# A nanobody interface on Mesorhizobium TonB

The target was TonB from Mesorhizobium, of a family that energizes transport across the bacterial outer membrane. The binder was a nanobody, numbered here sequentially rather than by an antibody scheme.

Target sequence: MADEKRGTADGEDRSAQAASKGKRQKEAGTAAEDNYRGDVFRKLGSVNRTLPPSLQLAARNNAVVTFVIGRKGNINELRILETSGSAAFDQAALGIVRKAAPFPPIPPQAANANLEFETEIGPF

Starting nanobody: EVQLVESGGGLVQAGESLRLSCAASGSISDIIFTGWYRQPPGKQREGVAAIDDEPDDYYAESVKGRFAISKANAKNTVYLQMNSLRPEDTAVYYCKVQTFGGSYWGQGTQVTVSS

The starting site comprised a TonB helix bearing Pro53, Ser54, Gln56 and Leu57, the loop residue Asn61, and the terminal Pro123 and Phe124. All structures and outcomes came from a prediction model, with nothing measured in an assay. Each variant was made from, and compared with, the best design so far.

## The Pro53 helix and the binding loops

The first variant changed the nanobody's phenylalanine 33 to glutamate, tyrosine 59 to isoleucine, phenylalanine 100 to leucine and serine 103 to leucine. Phe33 had packed on TonB's Pro53 and Gln56; the others had made little or no contact. The model rated binding far less likely and could not place the variant reliably, leaving the responsible edit unknown.

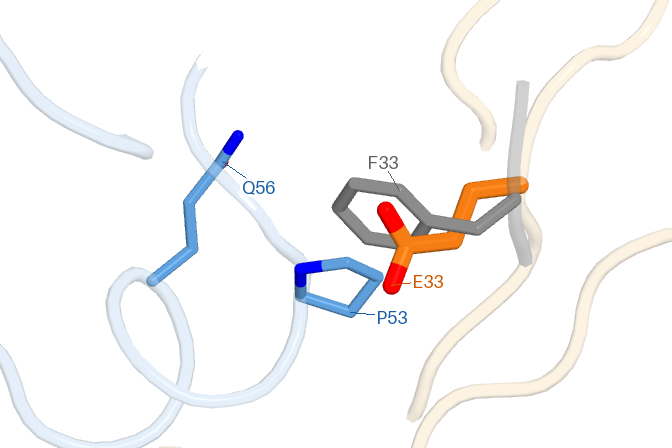
Phenylalanine 33 to glutamate, overlaid on the earlier pose by TonB's Pro53 and Gln56, with the old side chain gray, the new orange and target residues blue. Dashes in these pictures mark polar contacts in a single prediction; some don't hold up in repeat predictions, and the text doesn't count them.

Next came tyrosine 58 to isoleucine, in CDR2, where the ring had rested on TonB's Pro53 and Ser54. Predicted binding became much less likely, and no dependable pose emerged. Aromatic rings stack well on proline, and a branched side chain probably could not supply that flat face.

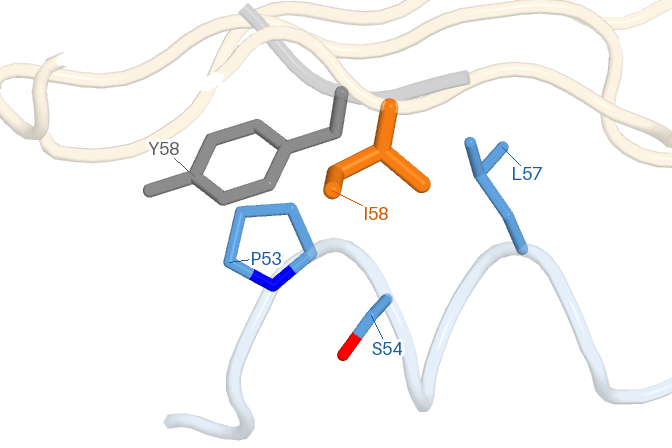
Tyrosine 58 to isoleucine, with TonB's Pro53, Ser54 and Leu57.

In CDR3, phenylalanine 100 to glycine was paired with glycine 102 to leucine. Neither original residue had touched TonB steadily. This variant was more likely to bind, by the model, and was kept. The pose shifted, Gly100 grazed TonB's Thr50, and the nanobody's Gln98 hydrogen-bonded to TonB's Gln56. Leu102 found no steady partner, so the gain may have come from reshaping the loop.

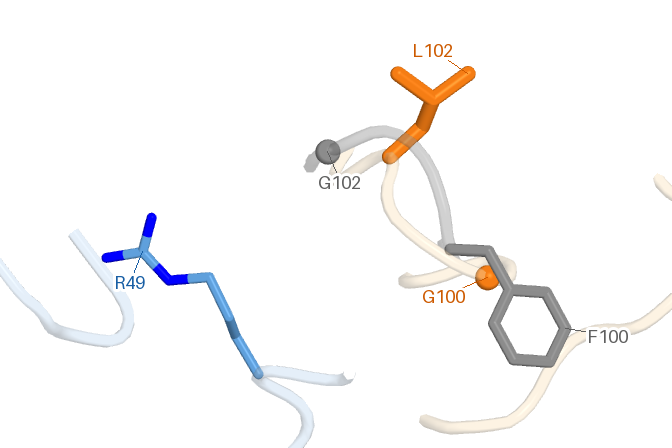
Phenylalanine 100 to glycine and glycine 102 to leucine, with TonB's Arg49.

Phenylalanine 33 to isoleucine replaced the CDR1 ring that lay against TonB's Pro53 and Gln56. The model judged binding more likely, and the edit was carried forward. Ile33 still packed on Pro53, and the Gly100 backbone gained a hydrogen bond to TonB's Thr50, although the nanobody's Glu46 left TonB's Arg60. The smaller hydrophobe perhaps let CDR3 settle closer.

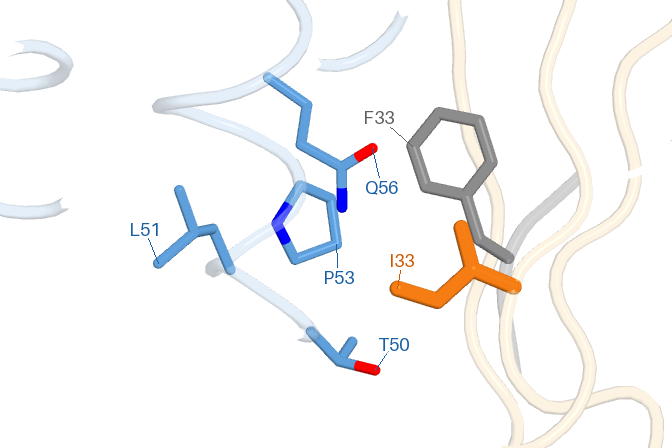
Phenylalanine 33 to isoleucine, with TonB's Thr50, Leu51, Pro53 and Gln56.

Tyrosine 58 to glutamate exchanged the ring on TonB's Pro53 for an acid. The variant was less likely to bind, by the model, and was dropped. Glu58 packed on TonB's Ser54 in a shifted pose. Other contacts formed, but Ile33's packing and Gly100's hydrogen bond disappeared, suggesting that the ring had helped position the nanobody.

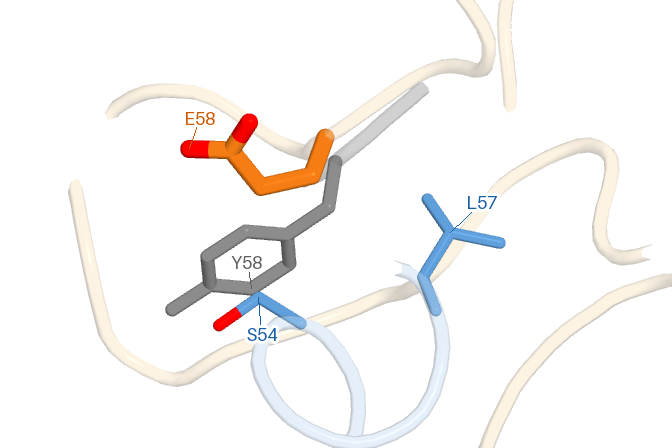
Tyrosine 58 to glutamate by TonB's Ser54 and Leu57, with the old binder overlaid on the new pose.

## CDR3 and its surroundings

The next variant combined isoleucine 32 to proline, proline 55 to aspartate, threonine 99 to serine and glycine 101 to leucine, all at positions lacking steady contact. Binding became more likely in the model, making this the best design so far. Leu101 packed against Phe41, Leu44, Gly45 and Asn48 on another TonB helix, and Pro32 met TonB's Arg49. The Gly100 backbone switched to TonB's Asn48, while Gln98 bonded to the backbone of TonB's Gly122. Covering a largely hydrophobic patch with leucine was a plausible cause, though no edit was isolated.

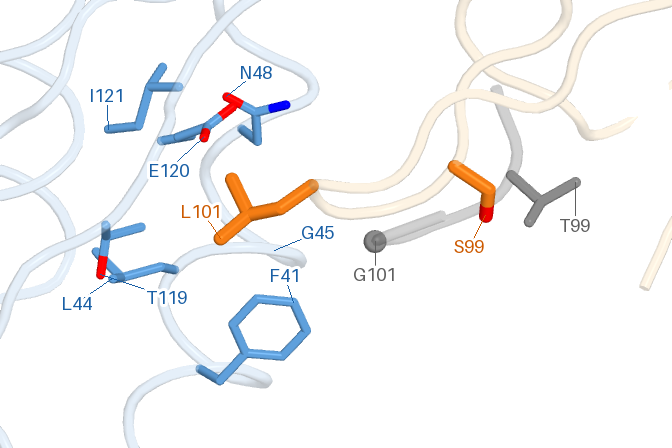
Glycine 101 to leucine and threonine 99 to serine by TonB's Phe41, Leu44, Gly45, Asn48 and Thr119 to Ile121, with the old binder overlaid on the new pose.

Isoleucine 28 to threonine, proline 32 to aspartate, glutamine 98 to arginine and leucine 101 to phenylalanine were then made together. Ile28 had no steady partner, while the others had met TonB's Arg49, Gly122 and Phe41 patch, respectively. The model found this variant far less likely to bind and gave it no trustworthy pose. Disturbing several contacts together may have unseated it.

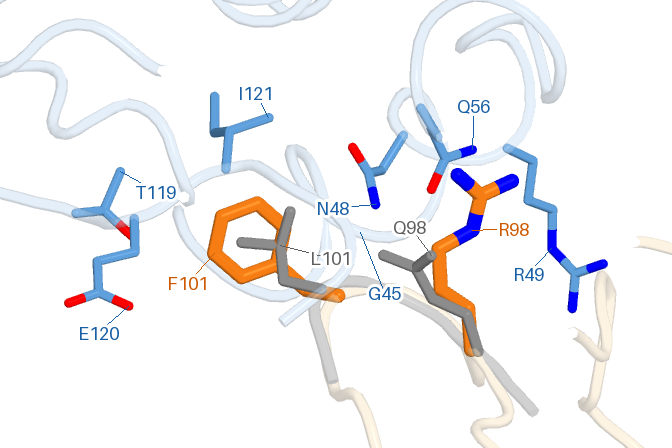
Leucine 101 to phenylalanine and glutamine 98 to arginine, with TonB's Gly45, Asn48, Arg49, Gln56 and Thr119 to Ile121.

Alanine 50 to phenylalanine enlarged a CDR2 side chain that packed on TonB's Leu57. The predicted likelihood of binding fell sharply. The ring reached TonB's Pro53, Gln56 and Leu57, but the nanobody's Tyr37 lost Leu57 and its Leu101 lost TonB's Phe41. The added bulk probably wedged neighboring surfaces apart.

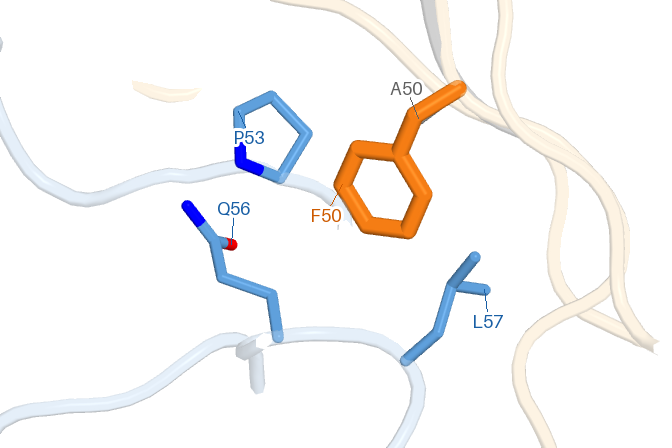
Alanine 50 to phenylalanine by TonB's Pro53, Gln56 and Leu57, with the old binder overlaid on the new pose.

Aspartate 53 to serine accompanied leucine 101 to glycine. Asp53 had formed a salt bridge with TonB's Arg49, and Leu101 had covered the Phe41 patch. Binding was much less likely, by the model. Neither replacement held a steady contact, and the pose moved. Glycine left the patch without a side chain, a likely cost that could not be separated from the lost bridge.

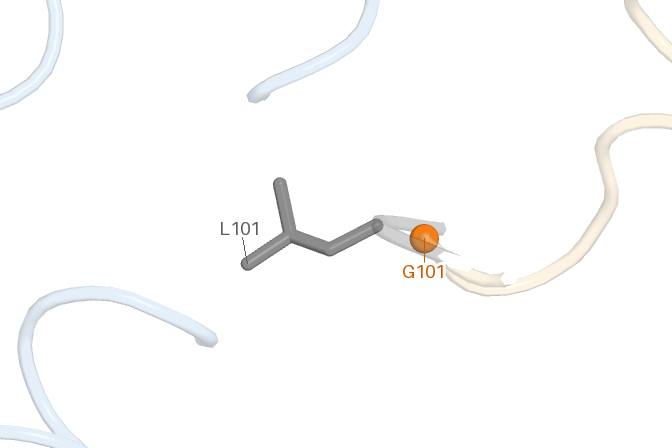
Leucine 101 to glycine, with the old binder overlaid on the new pose and no target residue near enough to draw.

Another variant took isoleucine 33 to threonine, glycine 100 to leucine, leucine 101 to phenylalanine and serine 103 to isoleucine. The originals had engaged TonB's Pro53, Asn48, Phe41 patch and Pro123 backbone, respectively. By the model, it was far less likely to bind. Thr33 kept Pro53, but Leu100 and Phe101 only skimmed the target, and Ile103 packed on Pro123 without serine's hydrogen bond. The bulkier loop apparently seated poorly.

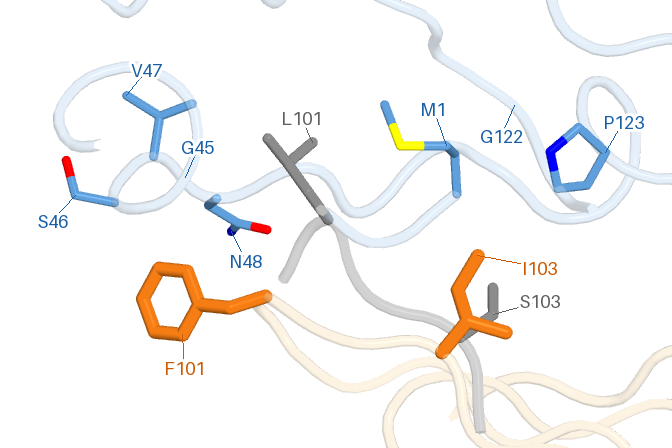
Leucine 101 to phenylalanine and serine 103 to isoleucine by TonB's Met1, Gly45 to Asn48, Gly122 and Pro123, with the old binder overlaid on the new pose.

Leucine 102 to arginine and serine 103 to aspartate introduced charges where Leu102 had come to touch TonB's Phe41 and Ser103 had bonded to the Pro123 backbone. The model considered binding less likely. Neither new residue made steady contact, and the nanobody's Tyr37 and Ala50 lost TonB's Leu57. Charged groups may have favored water over this largely nonpolar surface.

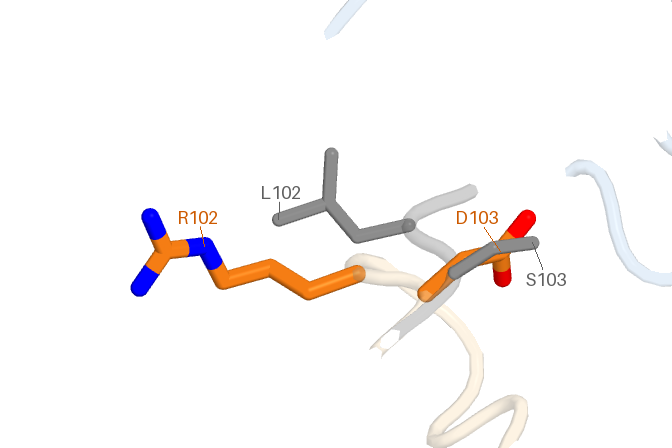
Serine 103 to aspartate and leucine 102 to arginine, with the old binder overlaid on the new pose and no target residue near enough to draw.

Tyrosine 59 to asparagine was combined with leucine 101 to tryptophan. Tyr59 had brushed TonB's Leu57, while Leu101 occupied the Phe41 patch. The result was a variant much less likely to bind in the model. Trp101 hydrogen-bonded to the backbone of TonB's Leu44 and Gly45 and reached its Ile96 and Ile121, yet Pro32, Tyr37 and Gln98 of the nanobody lost contacts. The large ring may have fitted at its neighbors' expense.

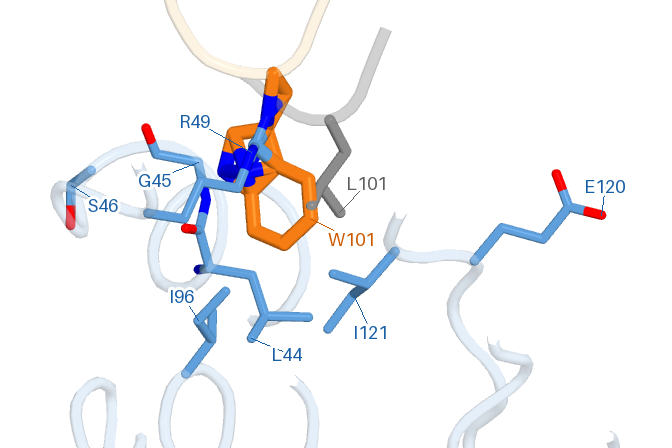
Leucine 101 to tryptophan, with TonB's Leu44, Gly45, Ser46, Arg49, Ile96, Glu120 and Ile121.

## Around Arg49 and Pro53

Isoleucine 28 to threonine was paired with aspartate 53 to glutamate. Ile28 had lacked steady contact, whereas Asp53 had bridged to TonB's Arg49. The model rated binding more likely, and both edits were retained. Neither new residue touched TonB steadily, and the nanobody's Pro32, Ile33 and Tyr37 each lost some packing. The contacts did not explain the gain, but the salt bridge appeared dispensable.

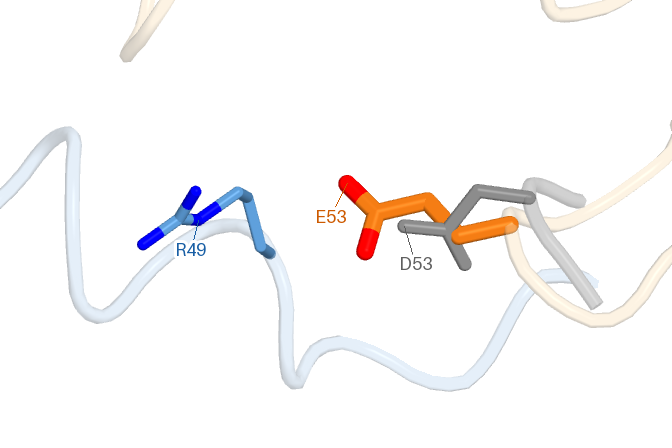
Aspartate 53 to glutamate, with TonB's Arg49.

The following variant changed proline 32 to aspartate, glutamate 53 to serine, glycine 100 to tyrosine and leucine 102 to asparagine. Only Gly100 had held a steady contact, its backbone bond to TonB's Asn48. Modelled binding became far less likely. Tyr100 merely grazed TonB's Ser46, Asn48 and Arg49, and the bond vanished, so crowding there was one possible cause.

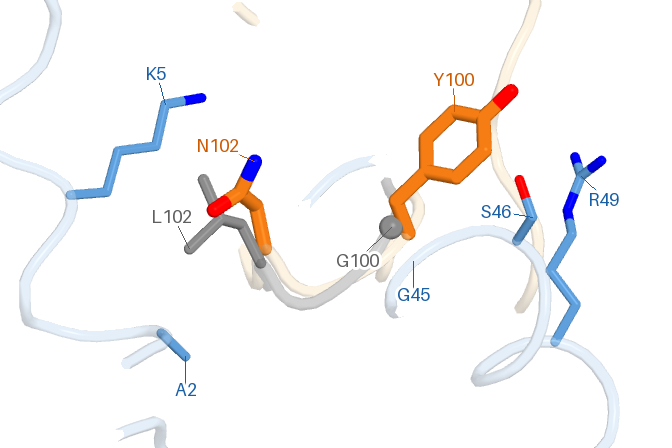
Glycine 100 to tyrosine and leucine 102 to asparagine, with TonB's Ala2, Lys5, Gly45, Ser46 and Arg49.

Tyrosine 58 to glutamate was tried in this newer background, where the ring lay on TonB's Pro53 and Ser54. The variant was much less likely to bind, by the model. Glu58 touched the same residues, but the nanobody's Arg45 lost TonB's Phe124. A flexible acid seemed a poor substitute for a ring, even with the same partners.

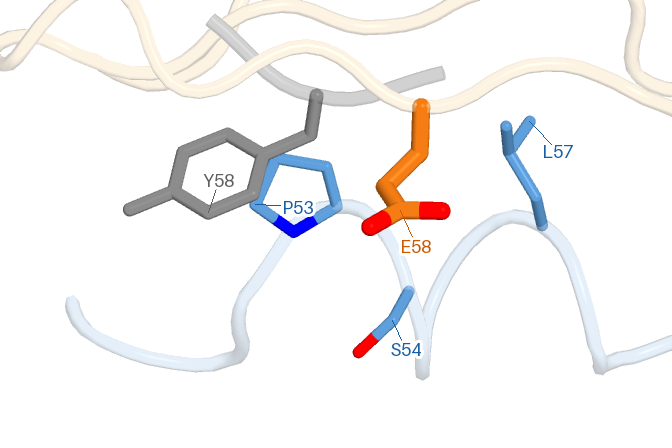
Tyrosine 58 to glutamate, with TonB's Pro53, Ser54 and Leu57.

Aspartate 52 to isoleucine and tyrosine 59 to phenylalanine altered CDR2 residues that had lightly touched TonB's Pro53 and Leu57, respectively. The model gave a far lower likelihood of binding. Ile52 packed on Pro53 and Phe59 still brushed Leu57, so the contacts left the loss unexplained.

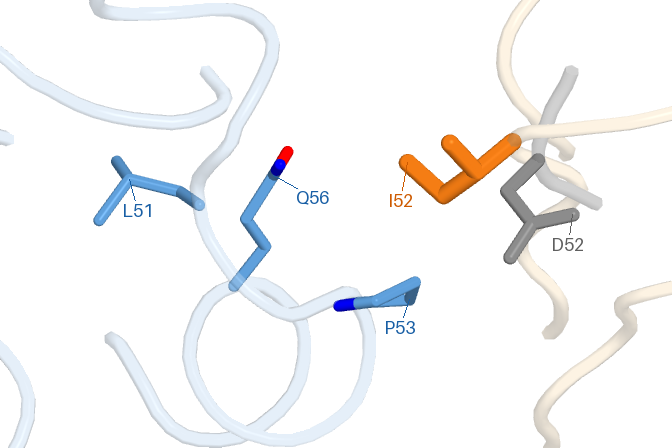
Aspartate 52 to isoleucine, with TonB's Leu51, Pro53 and Gln56.

## The Phe41 helix and the terminal residues

Leucine 101 to tyrosine came with serine 103 to glutamine. Leu101 had covered the Phe41 patch, and Ser103 had bonded to TonB's Pro123 backbone and packed on its Phe124. Binding was predicted to be far less likely. Tyr101 lay on TonB's Gly45 and Arg49, Gln103 bonded to the Phe124 backbone, and Gly100 lost its hydrogen bond. The longer side chains probably displaced the loop.

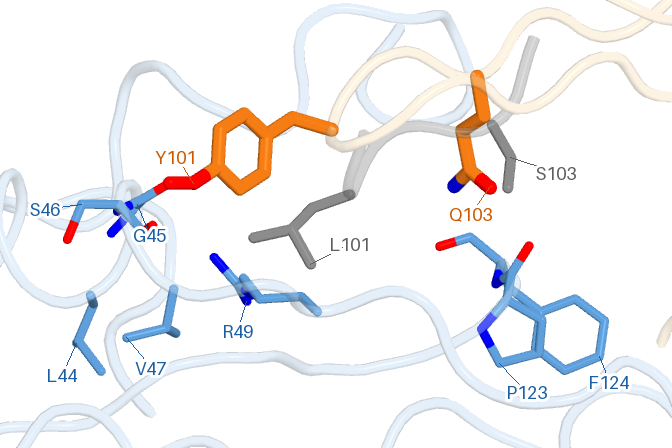
Leucine 101 to tyrosine and serine 103 to glutamine by TonB's Leu44 to Val47, Arg49, Pro123 and Phe124, with the old binder overlaid on the new pose.

Glycine 100 to alanine added a methyl group where the backbone bonded to TonB's Asn48. By the model, this made binding much less likely. The bond survived, so the contacts offered no explanation. The loop may have needed glycine's close approach or its unusual backbone angles.

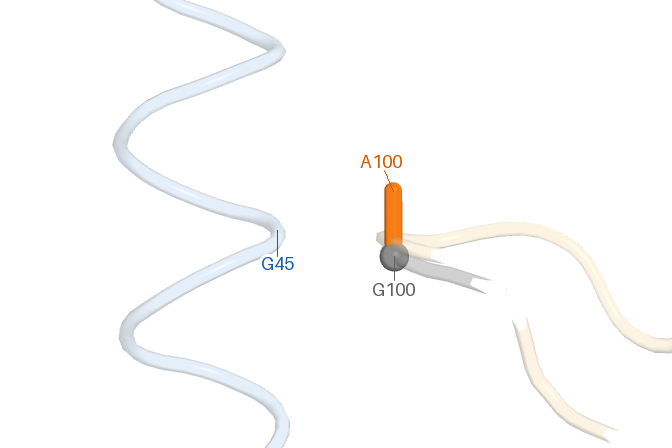
Glycine 100 to alanine, with TonB's Gly45.

Alanine 50 to glycine and leucine 101 to isoleucine changed residues that had packed on TonB's Leu57 and Phe41 patch, respectively. This variant was far less likely to bind, according to the model. Gly50 only skimmed the target, Ile101 kept just TonB's Leu44, and the nanobody's Gln44 lost its bond to TonB's Asn61. Both the missing methyl and isoleucine's different branching could have loosened the fit.

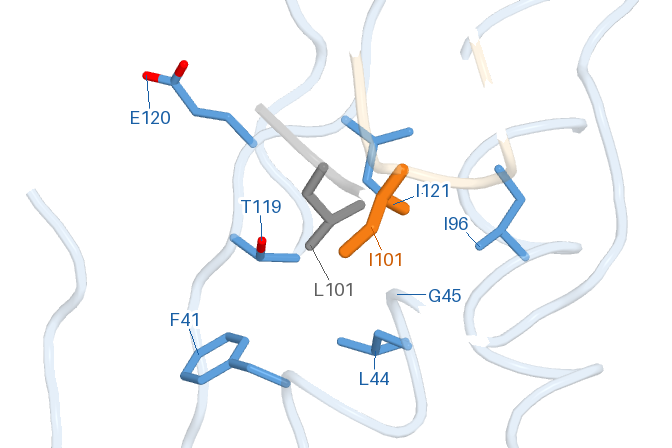
Leucine 101 to isoleucine, with TonB's Phe41, Leu44, Gly45, Ile96 and Thr119 to Ile121.

## The whole interface

The best design overall carried Thr28, Pro32, Ile33, Glu53, Asp55, Ser99, Gly100, Leu101 and Leu102. The model placed it confidently and judged it far more likely to bind than the starting nanobody.

Final nanobody: EVQLVESGGGLVQAGESLRLSCAASGSTSDIPITGWYRQPPGKQREGVAAIDEEDDDYYAESVKGRFAISKANAKNTVYLQMNSLRPEDTAVYYCKVQSGLLSYWGQGTQVTVSS

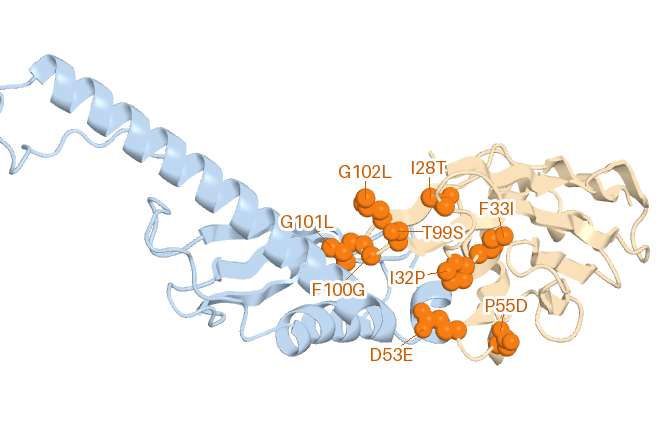
The final complex, with TonB pale blue, the nanobody pale orange and side chains that differ from the start as orange spheres.

The predictions favored a CDR3 with glycine at 100, its backbone bonded to TonB's Asn48, and leucine at 101 on TonB's Phe41, Leu44, Gly45 and Asn48. Every variant replacing that leucine lost ground, though each carried other edits. On TonB's Pro53 helix, they favored an aromatic ring at binder position 58, a small alanine at 50 and isoleucine over phenylalanine at 33.

At TonB's terminus, the favored design used a small hydroxyl side chain, Ser103, together with Lys96 to hydrogen-bond to the Pro123 backbone. Its framework residues Tyr37, Arg45 and Trp105 packed on TonB's Phe124, and Gln44 bonded to TonB's Asn61; these framework positions were never varied. The predictions argued against any side chain at binder position 100, bulk at 50 and loss of the ring at 58, and less certainly against aromatics at 101 and charges at 102 and 103.